Nanobody variants against a RelE/StbE family toxin

The target is a type II toxin-antitoxin system mRNA interferase toxin of the RelE/StbE family, from Methanomicrobiales.

Target sequence: MTKIEIKRDVERYLEKNLSIAEDIIDKIKKCLGEYLFVNINSCNKHELKGNCKGFWRLHVPHDHVVIYVIEGAEPNRYAAVLKIMTEKKYHNWLKSC

Starting nanobody, numbered sequentially along the chain: EVQLVESGGGVVQPGGSLRLSCAASGFFFSLYMMYWYRQAAGIERELIASITYGGSTRYADSVKGRFTISRDNSENTMYLQMNSLRAEDTGLYYCVKVNFLDDEPSEDEEKLHWGQGTLVTVSS

Backbone model:
């Protein structure tokens, strides 16, 4: 599993939402740790477009989305998870892209 | 403002026991792998025990069977139970947080956050 960086804002969100945190973390570990560079159907990952190019989104359980970037240099690239929000907030956030 | 505060160090006779505690704050404790390191005078720091967020443990051969790492995620605390202590166990013991989600001990020490240490002295 590749390492994953979780930014403090995301940590704080998960700490305040303990009832859903485990499911979301399990999805992050699977899709961004085990399968970061491999396309699998259960990991709905997509690079964003326009002014948000370079950011990626992953759909996670409980109607949430995480925003991540790829950091580091070859061969040690890894995901840094920058944001987490509800799907509703994600669609509003996309308008700024 | 990650804070790691070790306690429980002291002076103990050979064959004795100590229990170290590490109180953690400023991060989501149960998310991260945690380590105990030690450093004797004039020697490089040694990784002696690790524990994953799921509770899986690994030990250096020098302490295996004598030391037990554990964690209480509800109290944001990690522990090191040290039994059958020897003079060679004397040193400064550090609580260490790994800054990444990882299921294996980190090879990159630069990605670690260190506590201040607690001194253990094993002396007759």
């Amino acid at each position: 599993m590749t390492k994953i960086e979780i930014k403090r804002d995301v940590e704080r969100y998960l700490e305040k939402n303990l009832s859903i945190a485990e499911d979301i973390i399990d999805k992050i570990k699977k899709c961004l740790g085990e399968y970061l560079f491999v396309n699998i159907n259960s990991c709905n990952k997509h690079e964003l477009k326009g002014n948000c190019k370079g950011f990626w989104r992953l759909h996670v359980p409980h109607d949430h989305v995480v925003i991540y970037v790829i950091e580091g240099a070859e061969p040690n690239r890894y995901a840094a998870v920058l944001k987490i929000m509800t799907e509703k907030k994600y669609h509003n956030w996309l308008k700024s892209c | 403002e990650v804070q790691l505060v070790e306690s429980g160090g002291g002076v103990v006779q050979p064959g004795g026991s100590l229990r170290l505690s590490c109180a953690a704050s400023g991060f989501f404790f149960s998310l991260y792998m945690m380590y105990w390191y030690r450093q004797a005078a004039g020697i490089e720091r040694e990784l002696i025990a690790s524990i994953t967020y799921g509770g899986s443990t690994r030990y250096a051969d020098s302490v295996k069977g004598r030391f037990t790492i554990s964690r209480d995620n509800s109290e944001n605390t990690m522990y090191l139970q040290m039994n059958s202590l020897r003079a060679e166990d004397t040193g400064l013991y550090y609580c260490v947080k790994v800054n990444f989600l990882d299921d294996e001990p980190s090879e990159d020490e630069e990605k670690l956050h260190w506590g201040q240490g607690t001194l253990v002295t094993v002396s007759s």

All structures and binding effects here are computed predictions, and experiments could show something different.

1. Binder Y53 in CDR2 hydrogen-bonds to target K29, while binder F100 in CDR3 rests against target K3, I4, E5 and Y78. What do Y53S and F100T do together? Predicted affinity holds about level, so the starting design remains the current lead. S53 only grazes K29, and T100 keeps I4 and E5. The lost contacts do not explain the tie, though the replacements may offset each other.

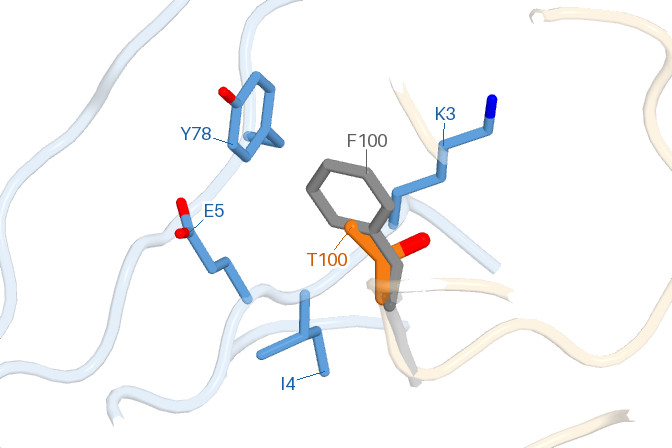
F100T beside target K3, I4, E5 and Y78, with the old side chain gray, the new one orange and target residues blue. Dashes in these pictures mark polar contacts in a single prediction; a bond that most other predictions lack is treated as absent in the text.

2. In CDR3, binder L101 makes a backbone-to-backbone hydrogen bond with target I4 and touches I6, while binder D102 lies against target K3. How do L101Y and D102S fare? Predicted affinity falls. No reliable bound arrangement emerges, so the cause is uncertain, but tyrosine may be too bulky for the leucine's place.

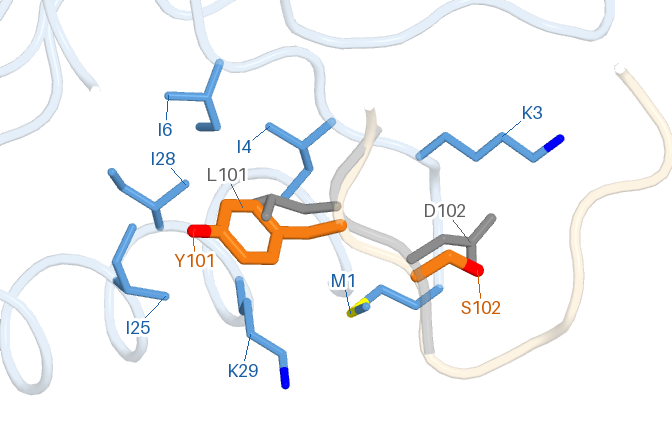
L101Y and D102S, with target residues including K3, I4, I6 and I25.

3. What follows from G26W and F100Q, given that binder G26 in CDR1 hydrogen-bonds through its backbone to target R8, and F100 covers target K3, I4, E5 and Y78? Predicted affinity falls, and the binder cannot be placed with confidence. Tryptophan may crowd CDR1, or polar glutamine may substitute poorly for the phenyl ring.

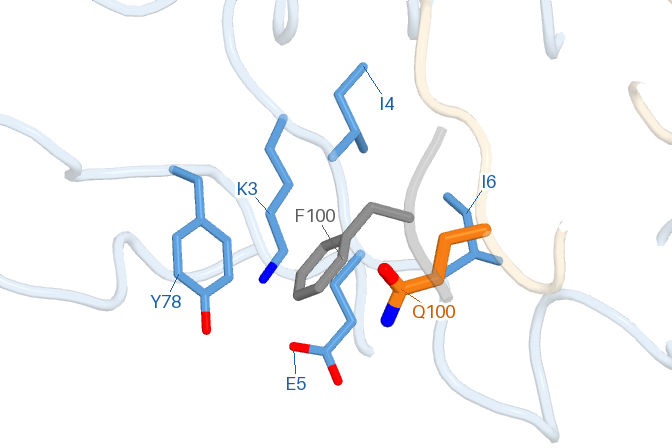
F100Q near target K3, I4, E5, I6 and Y78.

4. Binder L31 in CDR1 touches target I6 and I25. What does L31I do? Predicted affinity rises, and this variant becomes the current lead. I31 keeps only the contact with I25, on a target helix. The contacts alone do not explain the gain; isoleucine branches closer to the backbone and may fit this hydrophobic surface better or steady the loop.

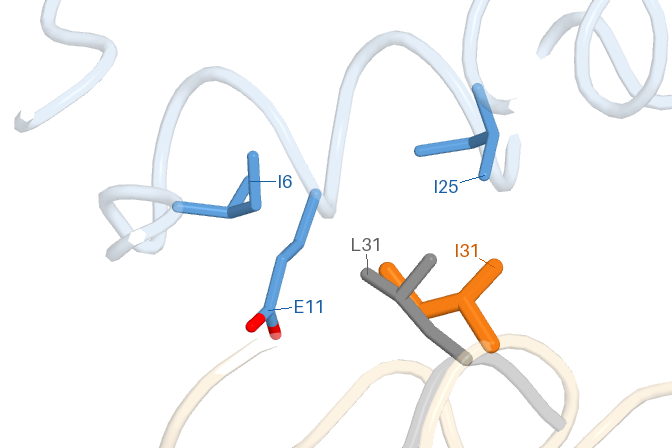
L31I with target I6, E11 and I25.

5. Binder G26 now just brushes target R8, while L101 bonds to the backbone of target I4 and touches I6 and I25. Where do G26E and L101I take the design? Its predicted affinity falls. E26 makes a backbone hydrogen bond to R8. I101 keeps the I4 bond and meets target I4, I6 and K29, but leaves I25, and binder K111 loses its contact with target K3. A shift in CDR3 could be responsible, though neither replacement is tested alone.

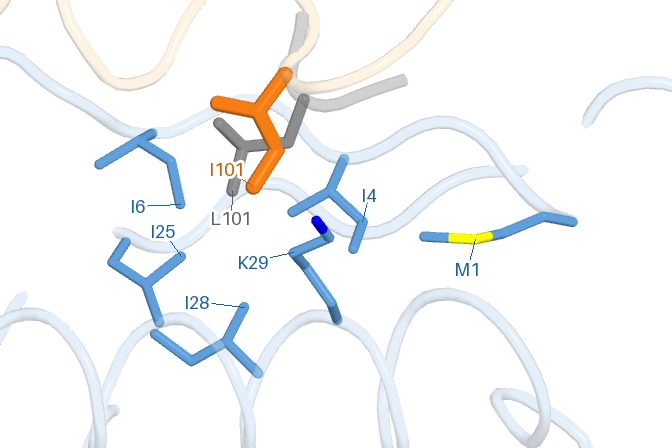
L101I among target residues including I4, I6, I25 and K29.

6. Binder Y32 in CDR1 lies against target E11 and hydrogen-bonds to it, and L101 engages target I4, I6 and I25. What happens with Y32H and L101F? Predicted affinity falls sharply, with no dependable model of the complex. The shorter histidine may miss E11, or a rigid ring at 101 may disturb the backbone pairing.

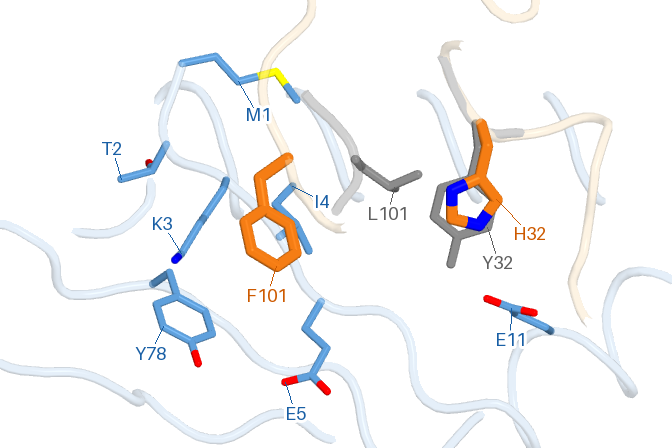
L101F and Y32H laid onto the earlier design's pose, with target residues including K3, I4 and E11.

7. Binder F27 in CDR1 skims target R8, E11 and E15, and Y53 leans on target K29. How does the design respond to F27E and Y53W? There is a large fall in predicted affinity, and the binding geometry is unresolved. Glutamate could be repelled by E11 and E15, while tryptophan could be too large beside K29.

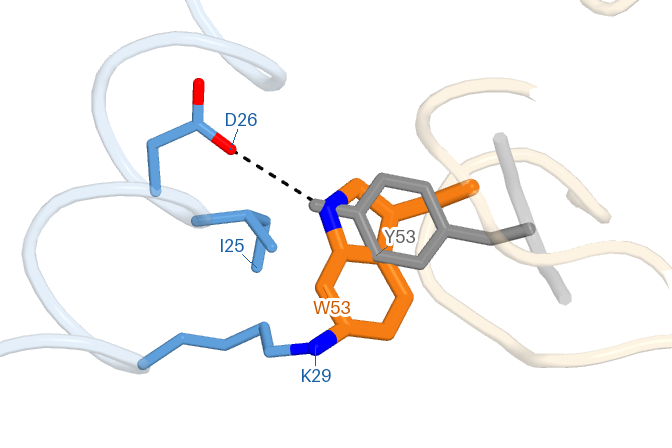
Y53W near the target's I25, D26 and K29.

8. Binder F100 covers target K3, I4, E5 and Y78, and its neighbor L101 meets target I4, I6 and I25. What comes of F100N with L101W? Predicted affinity falls steeply. The new contacts cannot be assigned, but asparagine offers much less nonpolar surface, and tryptophan may overfill the space beside I6.

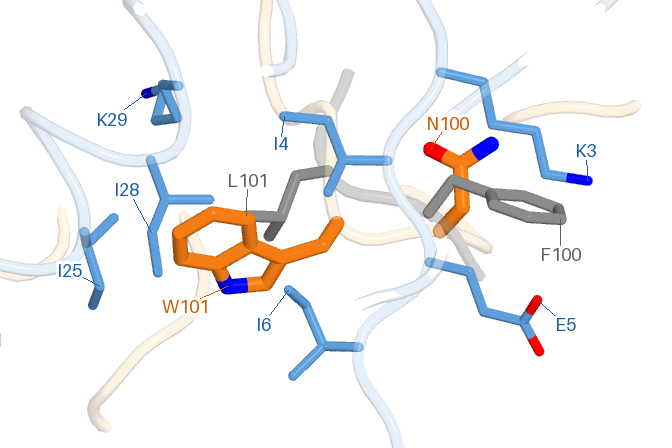
L101W and F100N, with target residues including K3, I4, E5 and I6.

9. Binder M33 in CDR1 has no consistent target contact, and D102 only grazes target M1 and K3. Do M33R and D102G matter? Predicted affinity falls a long way, and no trustworthy pose remains. The old contacts do not account for this. Arginine might disrupt the nanobody's own packing, or glycine might make CDR3 too flexible.

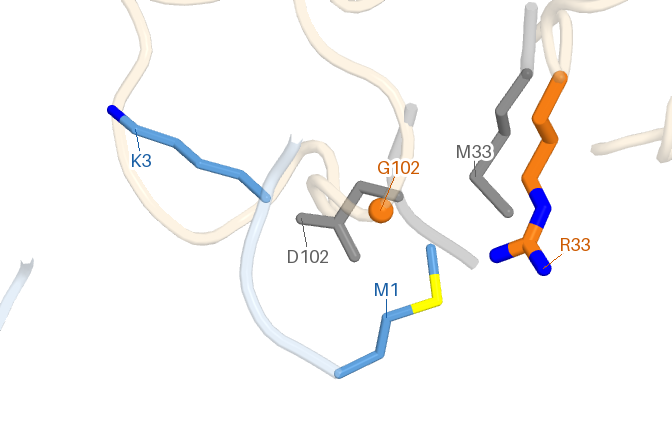
D102G and M33R, with target M1 and K3.

10. In CDR3, binder D102 lightly touches target M1 and K3, and binder K111 lies against that same K3. What is the effect of D102V and K111D? Predicted affinity rises sharply, and both replacements enter the current lead. V102 rests against K3, and D111 forms a salt bridge with it. Exchanging like charges for opposite ones plausibly helps, as may valine's nonpolar contact, but their shares cannot be separated.

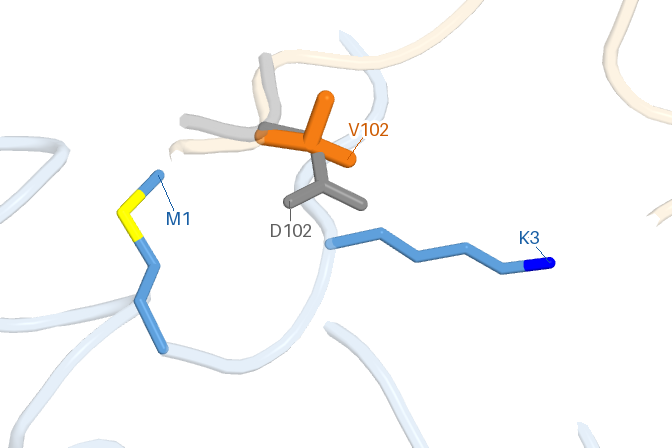
D102V beside target M1 and K3.

11. In the current lead, the backbone of G26 bonds to target R8, and Y53 both touches and hydrogen-bonds to target K29. How do G26D and Y53S compare? They bring a large rise in predicted affinity and are carried forward. Binder D26 keeps the R8 bond, S53 hydrogen-bonds to K29, and binder L101 now reaches K29 too. Aspartate may complement the arginine's charge, while the small serine may leave room for closer packing.

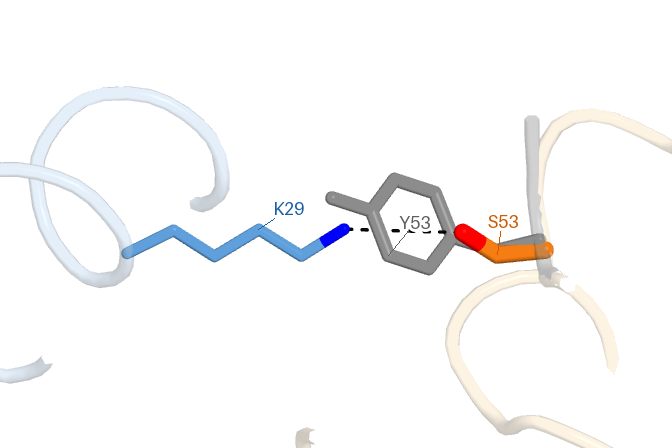
Y53S next to target K29.

12. Binder V102 sits against target K3, with which D111 forms its salt bridge. What do V102M and D111W change? Predicted affinity falls. M102 merely brushes target M1, and W111 touches K3 without pairing with its charge. The lost salt bridge is a likely cause, perhaps along with the lost valine contact.

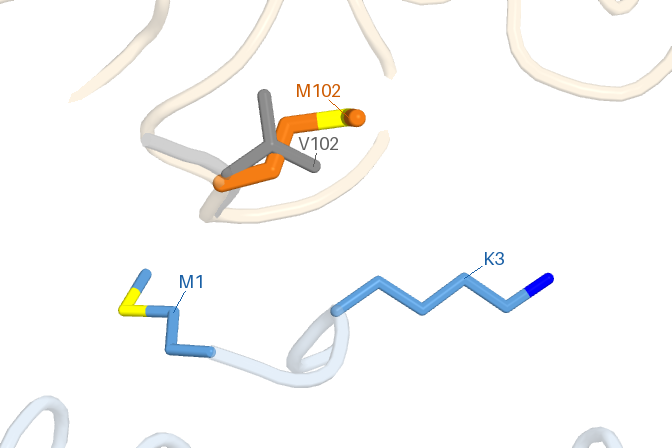
V102M with target M1 and K3.

13. Binder F100 still covers target K3, I4, E5 and Y78, while L101 bonds to target I4 and touches I6 and K29. What results from F100W and L101D? Predicted affinity falls heavily, leaving the binder's placement uncertain. Burying a charge beside I6 would probably be costly, and the larger ring at 100 may not fit.

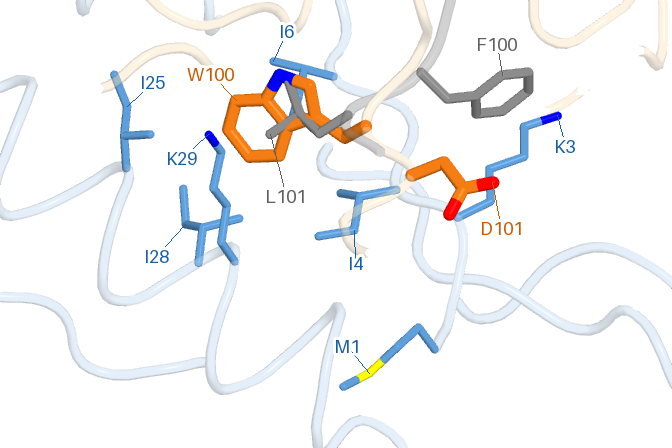
F100W and L101D, with target residues including K3, I4, I6 and K29.

14. Binder S53 hydrogen-bonds to target K29, and L101 meets target I4, I6 and K29. How does a variant with S53P and L101V perform? Predicted affinity is essentially unchanged, and the current lead stays. P53 has no lasting target contact, while V101 preserves the I4 backbone bond and the contacts with I6 and K29. This suggests that the serine's bond is dispensable and that a smaller aliphatic residue can serve at 101.

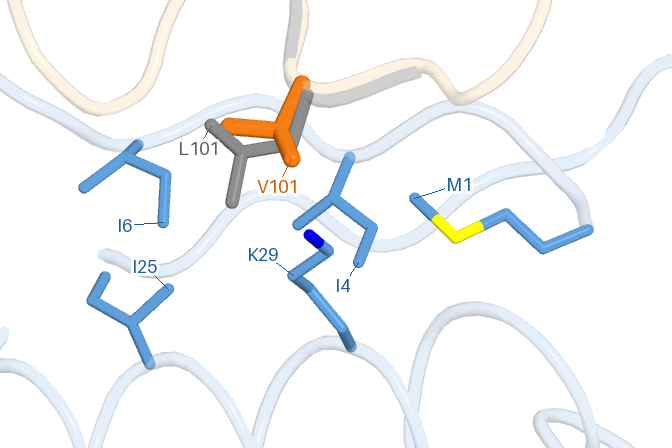
L101V among target M1, I4, I6, I25 and K29.

15. What does F100T do alone, replacing the binder ring that lies across target K3, I4, E5 and Y78? Predicted affinity falls sharply. T100 retains K3 and I4 but loses E5 and Y78, suggesting that the ring's breadth matters. In variant 1, a benefit from Y53S may have masked this cost, although the surrounding sequence also differs.

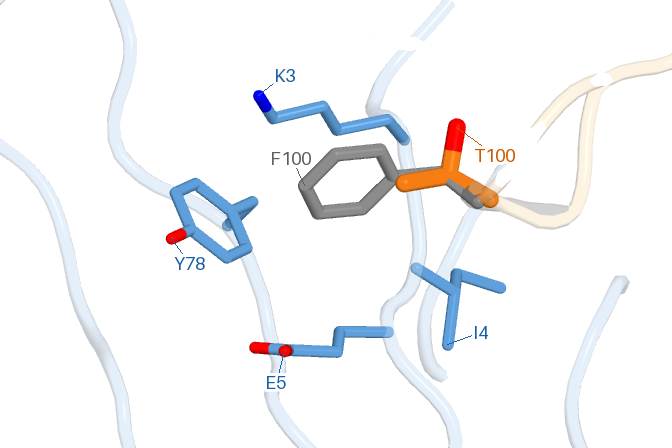
F100T with target K3, I4, E5 and Y78.

16. Binder F27 makes glancing contact with target R8, E11 and E15, and L101 engages target I4, I6 and K29. What about F27R with L101Y? A steep fall in predicted affinity follows, with no reliable bound structure. Crowding at 101 would fit the other variants with a ring there, though losing F27 may also unsettle CDR1.

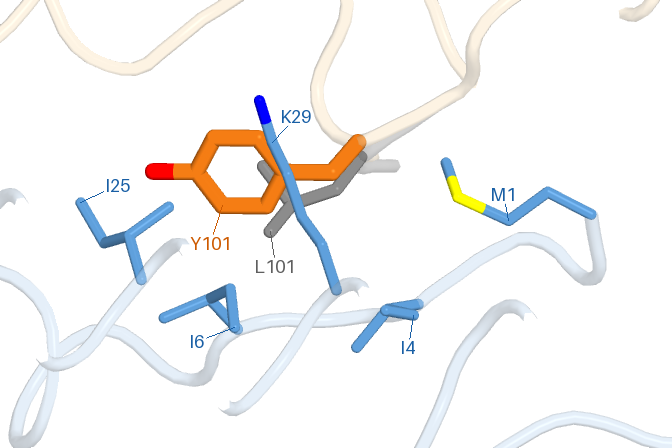
L101Y near target M1, I4, I6, I25 and K29.

The best design overall is variant 11, which carries G26D, L31I, Y53S, D102V and K111D. Its predicted affinity is far above that of the start, and its interface is modelled with confidence.

Final sequence: EVQLVESGGGVVQPGGSLRLSCAASDFFFSIYMMYWYRQAAGIERELIASITSGGSTRYADSVKGRFTISRDNSENTMYLQMNSLRAEDTGLYYCVKVNFLVDEPSEDEEDLHWGQGTLVTVSS

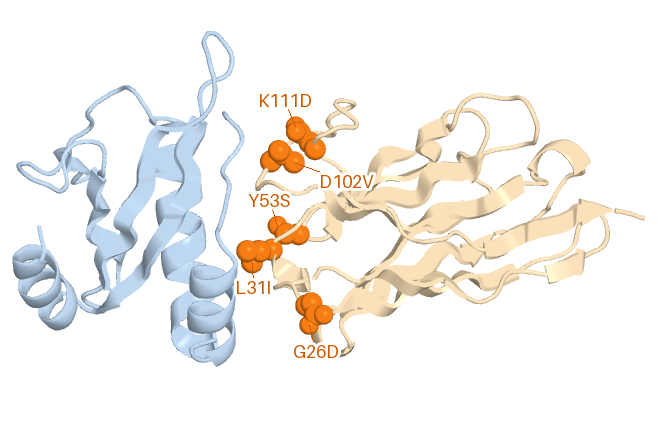
The whole final complex, with the target pale blue, the binder pale orange and side chains that differ from the start as orange spheres.

The predictions favor a binder whose CDR3 lies along the target's N-terminal stretch. Phenylalanine at 100 spans target K3, I4, E5 and Y78, and an aliphatic residue at 101, leucine or possibly valine, pairs with the I4 backbone while touching target I6 and K29. Valine at 102 and aspartate at 111 together suit target K3, and binder D103 hydrogen-bonds to the backbone of target M1.

On the target's helices, binder F28 covers E11, L14, E15, L18 and A21, binder Y32 bonds to target E11, and isoleucine is preferred to leucine at 31, against target I25. Aspartate at 26 and serine at 53, facing target R8 and K29, are favored as a pair.

The clearest thing to avoid is shrinking binder F100 to threonine. On the less direct evidence of paired replacements, the predictions also disfavor rings or a negative charge at 101, tryptophan at 26, 53 or 111, and the replacements tried at binder F27, Y32 and M33.